Scientist: How does a nanobody grip a surface where hydrophobic side chains lie among charges and exposed backbone, when every polar group it buries must give up water? The site belongs to an Fe2OG dioxygenase domain-containing protein from Symbiodinium.

The target is: MPAFQAHLPFVQPLLDAMVRPECNCFFLTFLGARPDGQRYHTDNYFENFCGGSRASDLVTVAYLEADEAMVGGELVVLKVSASEVGPIRHGCEAPEQVLQVVRPSPGMVVDFDGQLLHGVRAFQGPTQRVSAVLEQCRLQHQIARKTPRFSVFCQRSNEELILA

The starting nanobody, numbered sequentially along its chain, is: QVQLQESGGGLVQPGGSLRLSCIASGRIFSSYTMGWFRQVPGKERTFVSGITASGAFIYYVNSVKGRFTISRDRAKNTVYLQMNSLKPEDTAVYYCAAINLLTFIDYWGQGTQVTVSS

This is the structural model for those sequences.
Amino acid sequence: MPAFQAHLPFVQPLLDAMVRPECNCFFLTFLGARPDGQRYHTDNYFENFCGGSRASDLVTVAYLEADEAMVGGELVVLKVSASEVGPIRHGCEAPEQVLQVVRPSPGMVVDFDGQLLHGVRAFQGPTQRVSAVLEQCRLQHQIARKTPRFSVFCQRSNEELILA
Amino acid sequence: QVQLQESGGGLVQPGGSLRLSCIASGRIFSSYTMGWFRQVPGKERTFVSGITASGAFIYYVNSVKGRFTISRDRAKNTVYLQMNSLKPEDTAVYYCAAINLLTFIDYWGQGTQVTVSS
């Protein structure tokens, strides 16, 4: 934890902008550009504490760096939860299944229901993309008591760093 | 060899101004979040201000809001801290820092002294 605690001031303003008061547990990840995109999925970090499948209640994305001229790379949120359908591929979704398409822009903060399927479209060419993704949950008290309130994934050490 | 080099420190009277610069060499930090920290002898280094690579997110500790302004010139691989309305409690060694938020790899400068006294 020593190295990350020196970096906490760089992260705290993002947490202040992203944290919602109805949630009690938070998991932060920073993501770079991925040319192949991300298949439709839910973010399920907190199922590690719940003994079964558990998608996050809310996902918040802050775009720290984004190339506004990039073709592709949109965040797509569907109206469909993971429990309602099998796998969906980009380009195979029905138009009425799409809830939101987001083209990233620096400084943009987007919230969406963590129970819904979401993904990122593929792109070609170079890009400068960094997003902060906050999974948020309202866990039941007995589970929340045993769960870190704030955790950050550190790719360098491949470990979770607990903030509080 | 990667280095961050601060400059622009010095002695100034209360109410005065200084501009700190931090130039990076040996690596381009255009994708890094950068910031300033300060340290008083015998105390831990504390955060002053930070700016993301795009400049879309900027943060100041409350004690310097309205007096200090962070900026960067990505083409020159440089970050600045304009310090106005300086107070004796701003006296410290000021360090430049760069962090890659994807990896948490960081780099630190050697520091520059700022002294505010009558």
């Amino acid at each position: 934890m020593p190295a990350f605690q020196a970096h906490l001031p760089f992260v705290q303003p993002l947490l202040d902008a992203m944290v919602r008061p109805e949630c009690n547990c938070f998991f932060l990840t920073f993501l770079g550009a991925r040319p192949d995109g991300q298949r439709y999925h839910t973010d399920n970090y907190f199922e590690n504490f719940c003994g079964g499948s558990r998608a996050s209640d809310l996902v918040t994305v802050a775009y720290l760096e984004a190339d506004e001229a990039m073709v592709g790379g949109e965040l797509v949120v569907l109206k469909v939860s993971a429990s309602e359908v099998g796998p969906i591929r980009h380009g195979c979704e029905a138009p009425e299944q799409v809830l939101q398409v987001v083209r990233p822009s620096p400084g943009m903060v987007v919230d969406f229901d963590g129970q819904l399927l979401h993904g990122v479209r593929a792109f070609q060419g170079p890009t400068q993309r960094v997003s902060a993704v906050l999974e948020q949950c309202r866990l039941q008290h007995q589970i929340a008591r045993k769960t870190p309130r704030f955790s950050v994934f550190c790719q360098r050490s491949n470990e979770e760093l607990i903030l509080a | 060899q990667v280095q961050l080099q601060e400059s622009g420190g010095g002695l100034v009277q209360p109410g005065g101004s200084l501009r700190l610069s931090c130039i990076a060499s040996g690596r381009i930090f255009s994708s890094y979040t950068m910031g300033w920290f300060r340290q008083v002898p015998g105390k831990e280094r504390t955060f002053v201000s930070g700016i993301t690579a795009s400049g879309a997110f900027i943060y100041y500790v409350n004690s310097v809001k309205g007096r200090f302004t962070i900026s960067r010139d990505r083409a020159k691989n440089t970050v600045y801290l304009q310090m106005n309305s300086l107070k004796p409690e701003d006296t410290a060694v000021y360090y430049c820092a760069a962090i890659n938020l994807l990896t948490f790899i960081d780099y630190w400068g050697q520091g520059t002294q700022v002294t505010v006294s009558s």

Colleague: All structures and binding effects here come from evaluating modelled interfaces, not from measurement. Initially, the binder's CDR2 loop hydrogen-bonds to target Leu64 and Glu65, CDR3 gathers around target Phe30, and the framework meets target Pro9 and Phe10.

Scientist: What happens with binder Ser54 to Arg and Tyr59 to Phe?

Colleague: Computed binding goes down. Arg54 forms a salt bridge with target Glu65 but gives up serine's side-chain hydrogen bonds to that residue and the Leu64 backbone. That loss may outweigh Phe59's broader contact with target Phe10, Pro13 and Leu14.

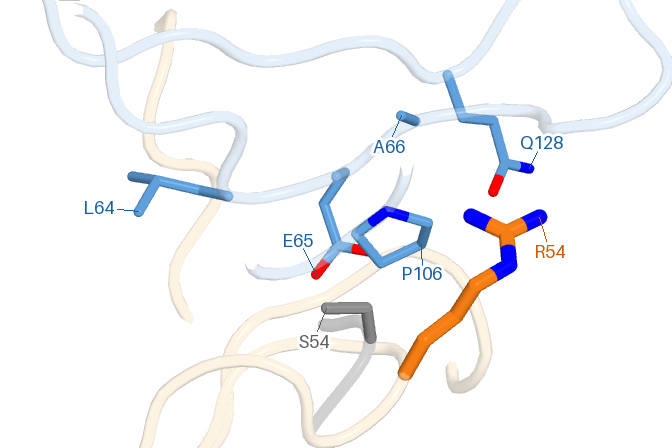
Ser54 to Arg near target Leu64 and Glu65, with the old side chain gray, the new one orange and target residues blue. In every panel, a dashed line is a polar contact in that particular model; the text counts only contacts that most of the models share.

Scientist: And Ser30 to Phe with Ile99 to Leu?

Colleague: The modelled interaction gets stronger, and this candidate becomes the parent sequence. In CDR1, Ser30 has no consistent partner, whereas binder Phe30 reaches target Glu65, Gln128, Arg129 and Val130. Leu99 keeps isoleucine's contacts with target His7 and Phe10. Added burial plausibly helps, though neither mutation is isolated.

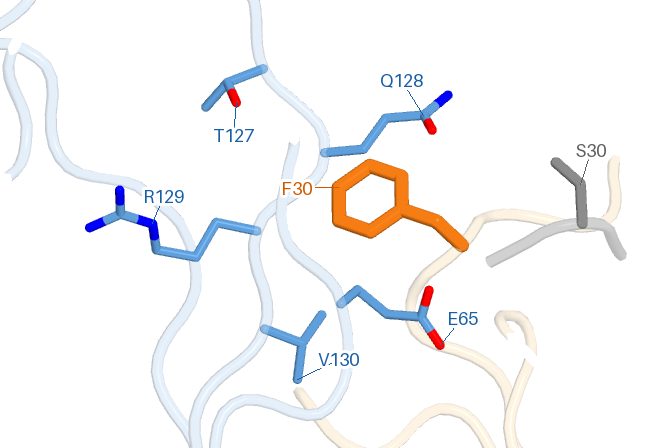
Ser30 to Phe near target Gln128 and Val130, with the old binder overlaid on the new pose.

Scientist: What does Ala56 to Gly do?

Colleague: It is predicted to impair binding. In CDR2, alanine rests against target Pro106, while glycine only grazes Pro106 and Gly107. In this background, removing the methyl probably costs packing or loosens the loop.

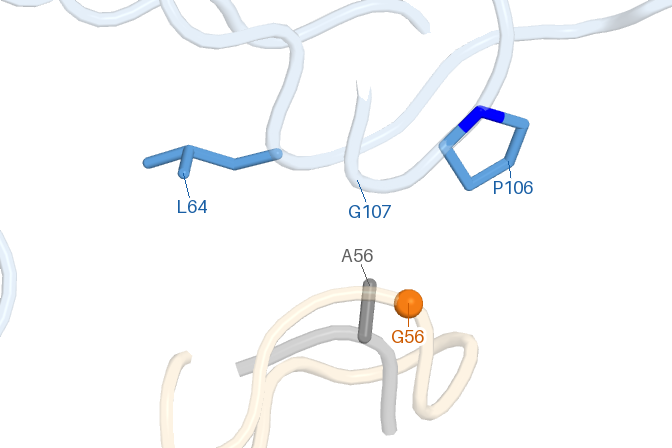
Ala56 to Gly beside target Pro106 and Gly107.

Scientist: How about Tyr59 to Lys with Leu99 to Ile?

Colleague: That pair is expected to reduce affinity. Lys59 gains a salt bridge to target Asp16 but loses tyrosine's contact with Leu14, while binder position 99 keeps its partners. A salt bridge competing with water may repay little of the lost packing.

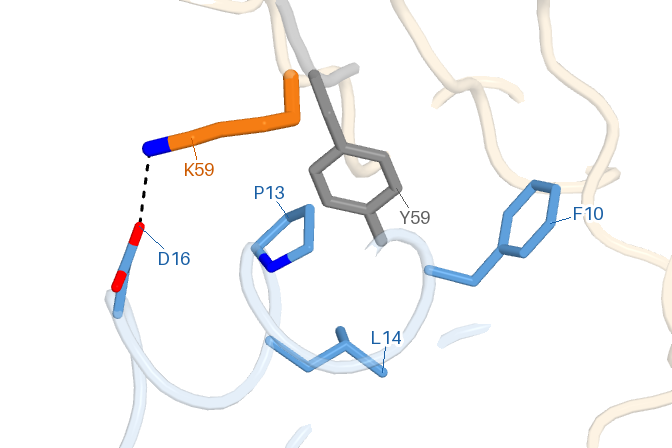
Tyr59 to Lys near target Pro13, Leu14 and Asp16.

Scientist: Suppose binder Phe30 goes to Ser and Leu99 to Gly?

Colleague: Computed binding falls sharply, and no reliable pose emerges. The mutations remove the ring lying on target Gln128 and Val130 and the side chain covering His7 and Phe10, presumably weakening both patches.

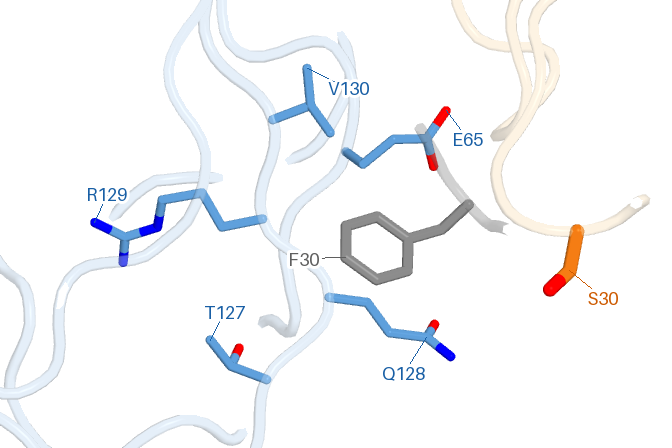
Binder Phe30 to Ser, overlaid on the parent pose near target Gln128 and Val130.

Scientist: Take Ser54 to Arg, Tyr59 to Gln, Leu99 to Glu and Leu101 to Val.

Colleague: They are predicted to destabilize the complex greatly, leaving its geometry uncertain. In the parent sequence, Leu99 touches target Phe10 and Leu101 touches target Phe30. A carboxylate beside Phe10 could be costly, but the effects cannot be separated.

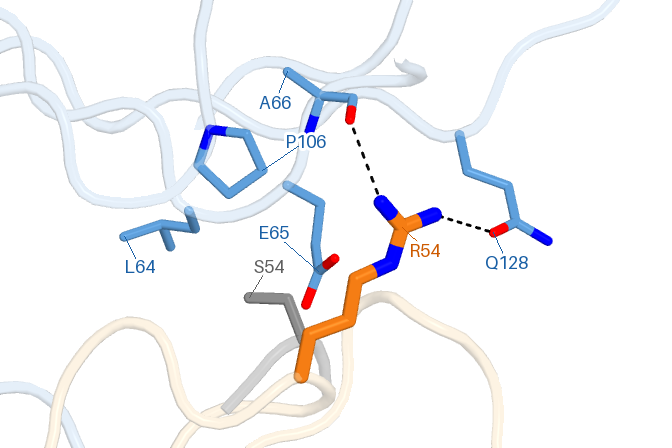
Ser54 to Arg near target Glu65 and Pro106.

Scientist: What of Phe57 to Ile, Tyr59 to Glu, Leu99 to Lys and Ile105 to Asn?

Colleague: The modelled interaction gets much weaker, with no dependable placement. Charges replace side chains that meet target Pro13, Leu14 and Phe10, and the ring against target Leu64 disappears. Poorer hydrophobic matching is a likely cause.

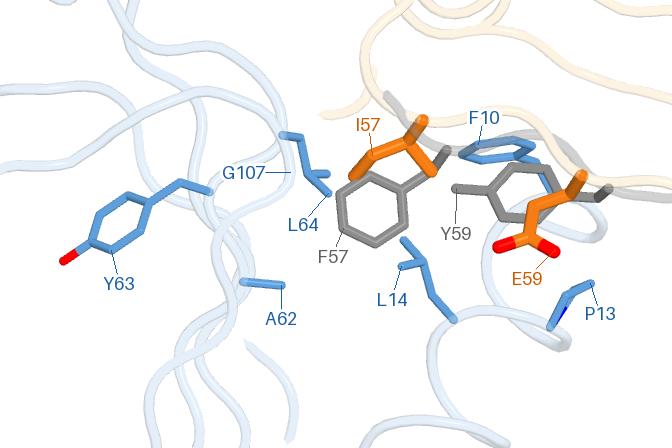
Phe57 to Ile and Tyr59 to Glu near target Pro13, Leu14 and Leu64.

Scientist: And Leu102 to Asn alone?

Colleague: It is expected to reduce affinity severely, and the pose becomes unclear. This CDR3 leucine lies against target Phe30, Leu31 and Gly32. Asparagine is similar in size but polar, which suggests that this spot needs a hydrocarbon.

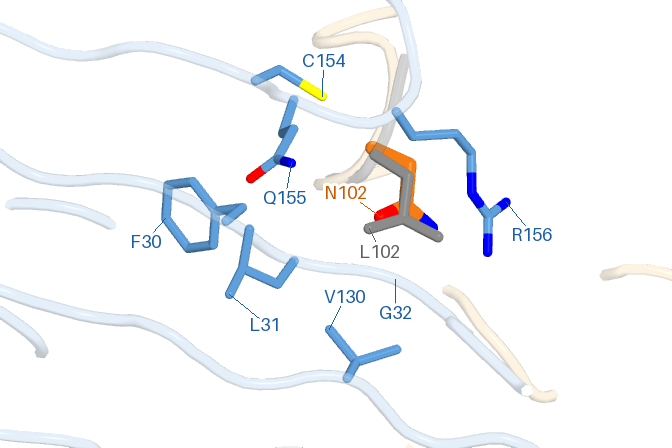
Leu102 to Asn beside target Phe30, Leu31 and Gly32.

Scientist: What about Thr33 to Ile?

Colleague: Computed binding is essentially unchanged, so the parent sequence stays. Either CDR1 side chain contacts target Phe10, and the hydroxyl seems to matter little.

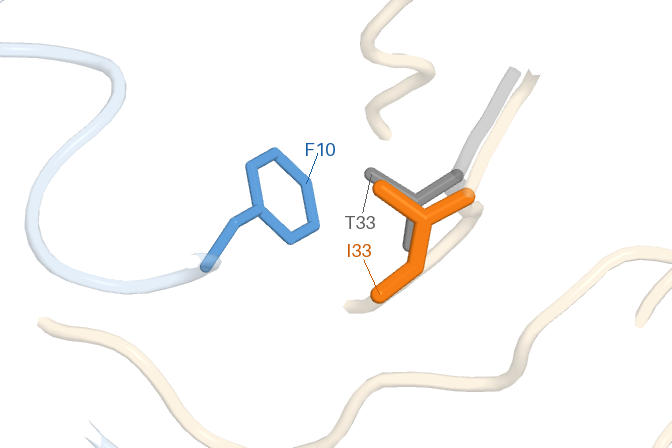
Thr33 to Ile beside target Phe10.

Scientist: Consider Phe57 to Leu, Tyr59 to Phe, Leu101 to Ser and Phe104 to His.

Colleague: This candidate is predicted to impair binding heavily and has no trustworthy pose. Binder Leu101 and Phe104 both meet target Phe30 in the parent sequence, so polar replacements may disrupt that cluster.

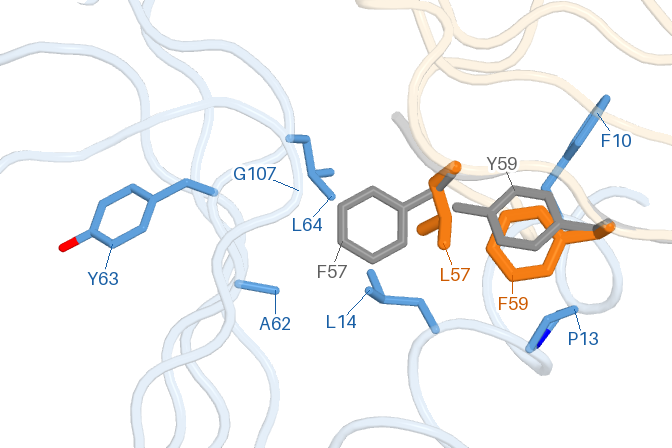
Phe57 to Leu and Tyr59 to Phe, overlaid on the parent pose near target Pro13, Leu14 and Leu64.

Scientist: And binder Phe30 to His, Tyr59 to Ile, Leu102 to Thr and Thr103 to Ile?

Colleague: Computed binding drops steeply, and the new contacts are uncertain. Losing leucine against target Phe30 and Leu31 echoes the asparagine result, although the other mutations may contribute.

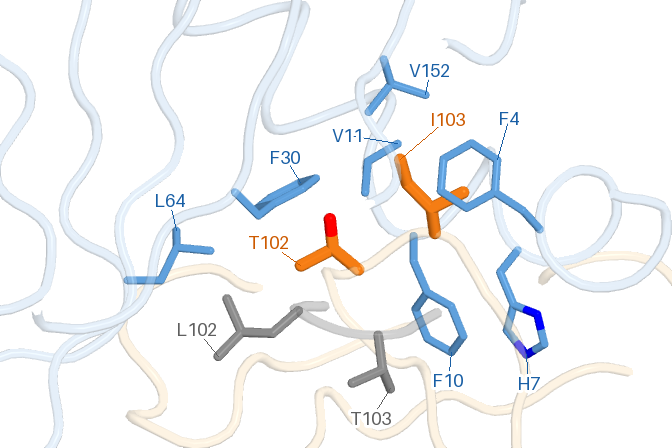
Leu102 to Thr and Thr103 to Ile, overlaid on the parent pose near target Phe30 and Val152.

Scientist: How do Phe104 to Met and Ile105 to Trp fare?

Colleague: The modelled interaction gets weaker. Met104 retains target Phe30 and Cys154 and adds His7, but loses Phe4, Val152 and Leu161. Trp105 simply keeps target Arg156. Flexible methionine may fill this hydrophobic region less well.

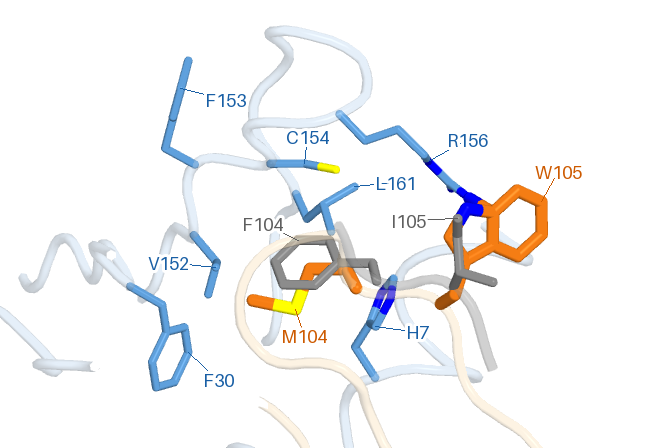
Phe104 to Met and Ile105 to Trp near target Phe30, Cys154 and Arg156.

Scientist: What follows from Ser31 to Tyr with Thr52 to Asn?

Colleague: Expected affinity stays about level, and neither is kept. The old residues scarcely reach the target, whereas Tyr31 contacts target Val130 and Asn52 hydrogen-bonds to target Glu65 and the Leu64 backbone. These contacts alone don't explain the flat outcome.

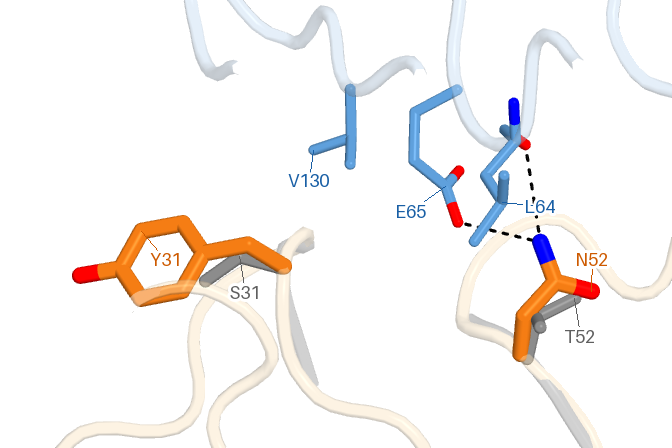
Thr52 to Asn and Ser31 to Tyr near target Leu64, Glu65 and Val130.

Scientist: Take Thr33 to Ile, Ala56 to Gly, Tyr59 to Gln and Phe104 to Leu.

Colleague: Computed binding goes up greatly, making this the parent sequence. Gln59 trades contact with target Leu14 for a hydrogen bond to the Pro13 backbone. Leu104 keeps target Phe30, Val152 and Cys154, exchanging Phe4 and Leu161 for Leu8. Elsewhere, binder Leu99 gains target Pro9 and Leu101 gains Val130, though some contacts go, including binder Ser54's bond to target Leu64. Alone, Ile33 is neutral and Gly56 unfavorable, so the benefit may come from Gln59, Leu104 or the combination.

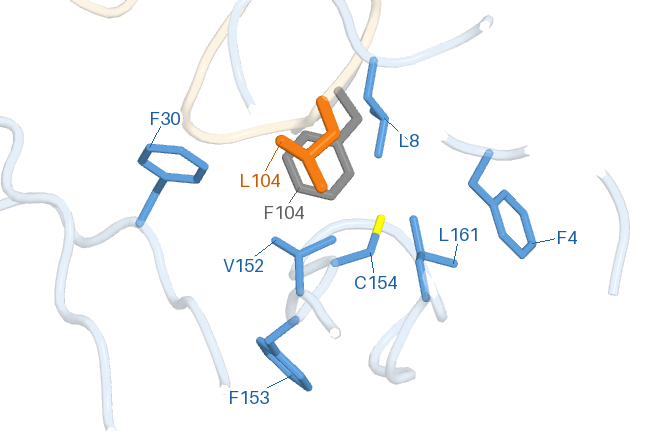
Phe104 to Leu among target Leu8, Phe30, Val152 and Cys154.

Scientist: What about Ala53 to Leu, Gly56 to Tyr, Leu101 to Glu and Leu104 to Met?

Colleague: The set is predicted to destabilize the complex markedly, with no convincing arrangement. Glutamate replaces a leucine lying among target Phe30, Leu64 and Val130, probably a poor home for charge. The bulkier CDR2 residues could also crowd the interface.

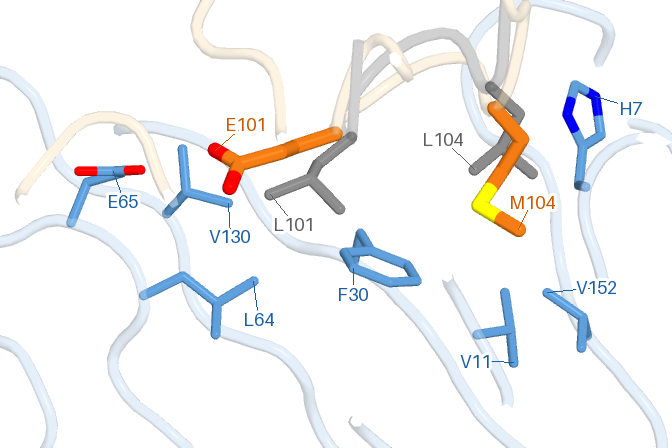
Leu104 to Met and Leu101 to Glu near target Phe30, Leu64 and Val130.

Scientist: And binder Asp106 to Ser?

Colleague: This mutation is expected to enhance affinity and is carried forward. Serine keeps the contact with target Pro9 and hydrogen-bonds to the His7 backbone, perhaps because a hydroxyl can donate where a carboxylate cannot. Binder framework residues Phe37 and Arg45 also gain contact with target Gln5.

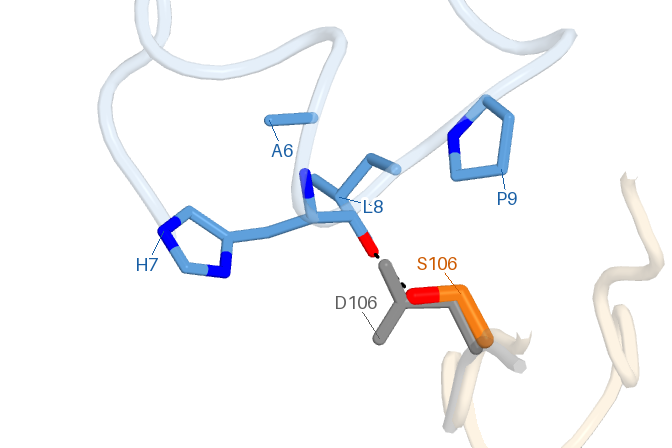
Asp106 to Ser beside target His7 and Pro9.

Scientist: Consider binder Phe30 to Arg, Gly35 to Ser, Leu102 to Pro and Thr103 to Ile.

Colleague: The modelled interaction gets far weaker. Arg30 loses target Val130, Pro102 only brushes target Phe30, and Ile103 lacks the backbone hydrogen bond to target Arg156. The binder also shifts, pulling its Phe37 off target Pro9 and Phe10. Proline may distort CDR3, but its share is unknown.

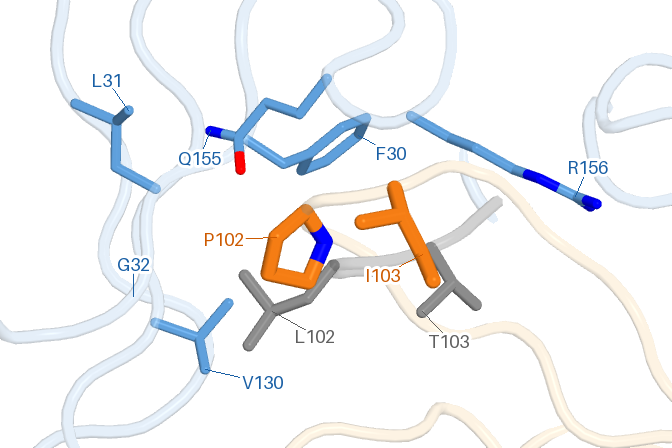
Leu102 to Pro and Thr103 to Ile near target Phe30 and Arg156.

Scientist: How about Gly35 to Asn with Gly56 to Leu?

Colleague: Together they are predicted to impair binding. Both glycines hardly meet the target, while Asn35 hydrogen-bonds to target His7 and Leu56 contacts target Pro106. However, the pose moves, and binder Phe37 leaves target Gln5, Pro9 and Phe10 for Ala6 and His7, which may outweigh the local gains.

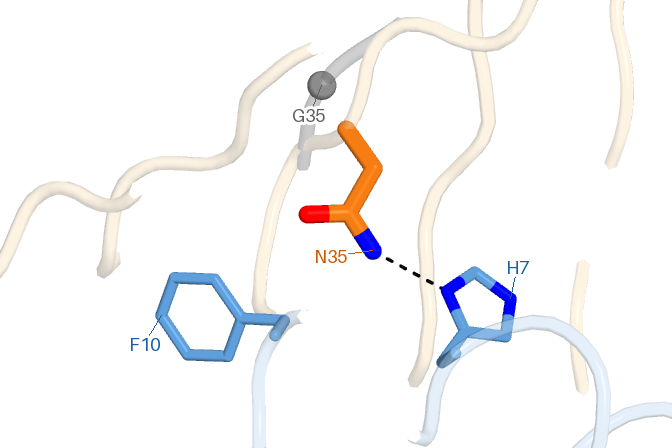
Gly35 to Asn near target His7 and Phe10, with the old binder overlaid on the new pose.

Scientist: Which candidate is best overall?

Colleague: The one combining Ser30 to Phe, Thr33 to Ile, Ala56 to Gly, Tyr59 to Gln, Ile99 to Leu, Phe104 to Leu and Asp106 to Ser. Its predicted binding is far stronger than the starting nanobody's, and its interface is modelled with confidence.

Its sequence is: QVQLQESGGGLVQPGGSLRLSCIASGRIFFSYIMGWFRQVPGKERTFVSGITASGGFIQYVNSVKGRFTISRDRAKNTVYLQMNSLKPEDTAVYYCAALNLLTLISYWGQGTQVTVSS

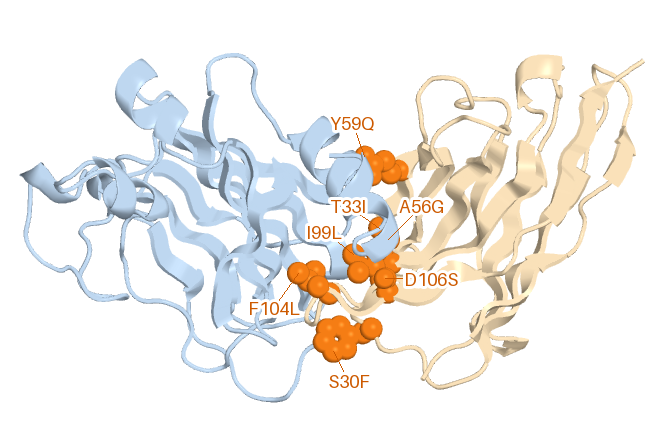
The final complex, with the target pale blue, the binder pale orange and side chains that differ from the start as orange spheres.

Scientist: So what does this target want from a binder?

Colleague: The predictions favor a hydrophobic center. Binder Leu101, Leu102 and Leu104 surround target Phe30, with the clearest individual evidence for Leu102. Binder Phe37 and Leu99 cover target Pro9 and Phe10, while the binder's aromatic Phe30 and Phe57 reach target Val130 and Leu14, respectively.

Around that center, they favor neutral hydrogen-bonding side chains: binder Ser54 at target Glu65, and binder Gln59 and Ser106 at the target backbone. They disfavor a polar residue at binder position 102. Less certainly, because those mutations come in groups, they also disfavor charges at 54, 59, 99 and 101, proline at 102, methionine or histidine at 104, and enlarging Gly35.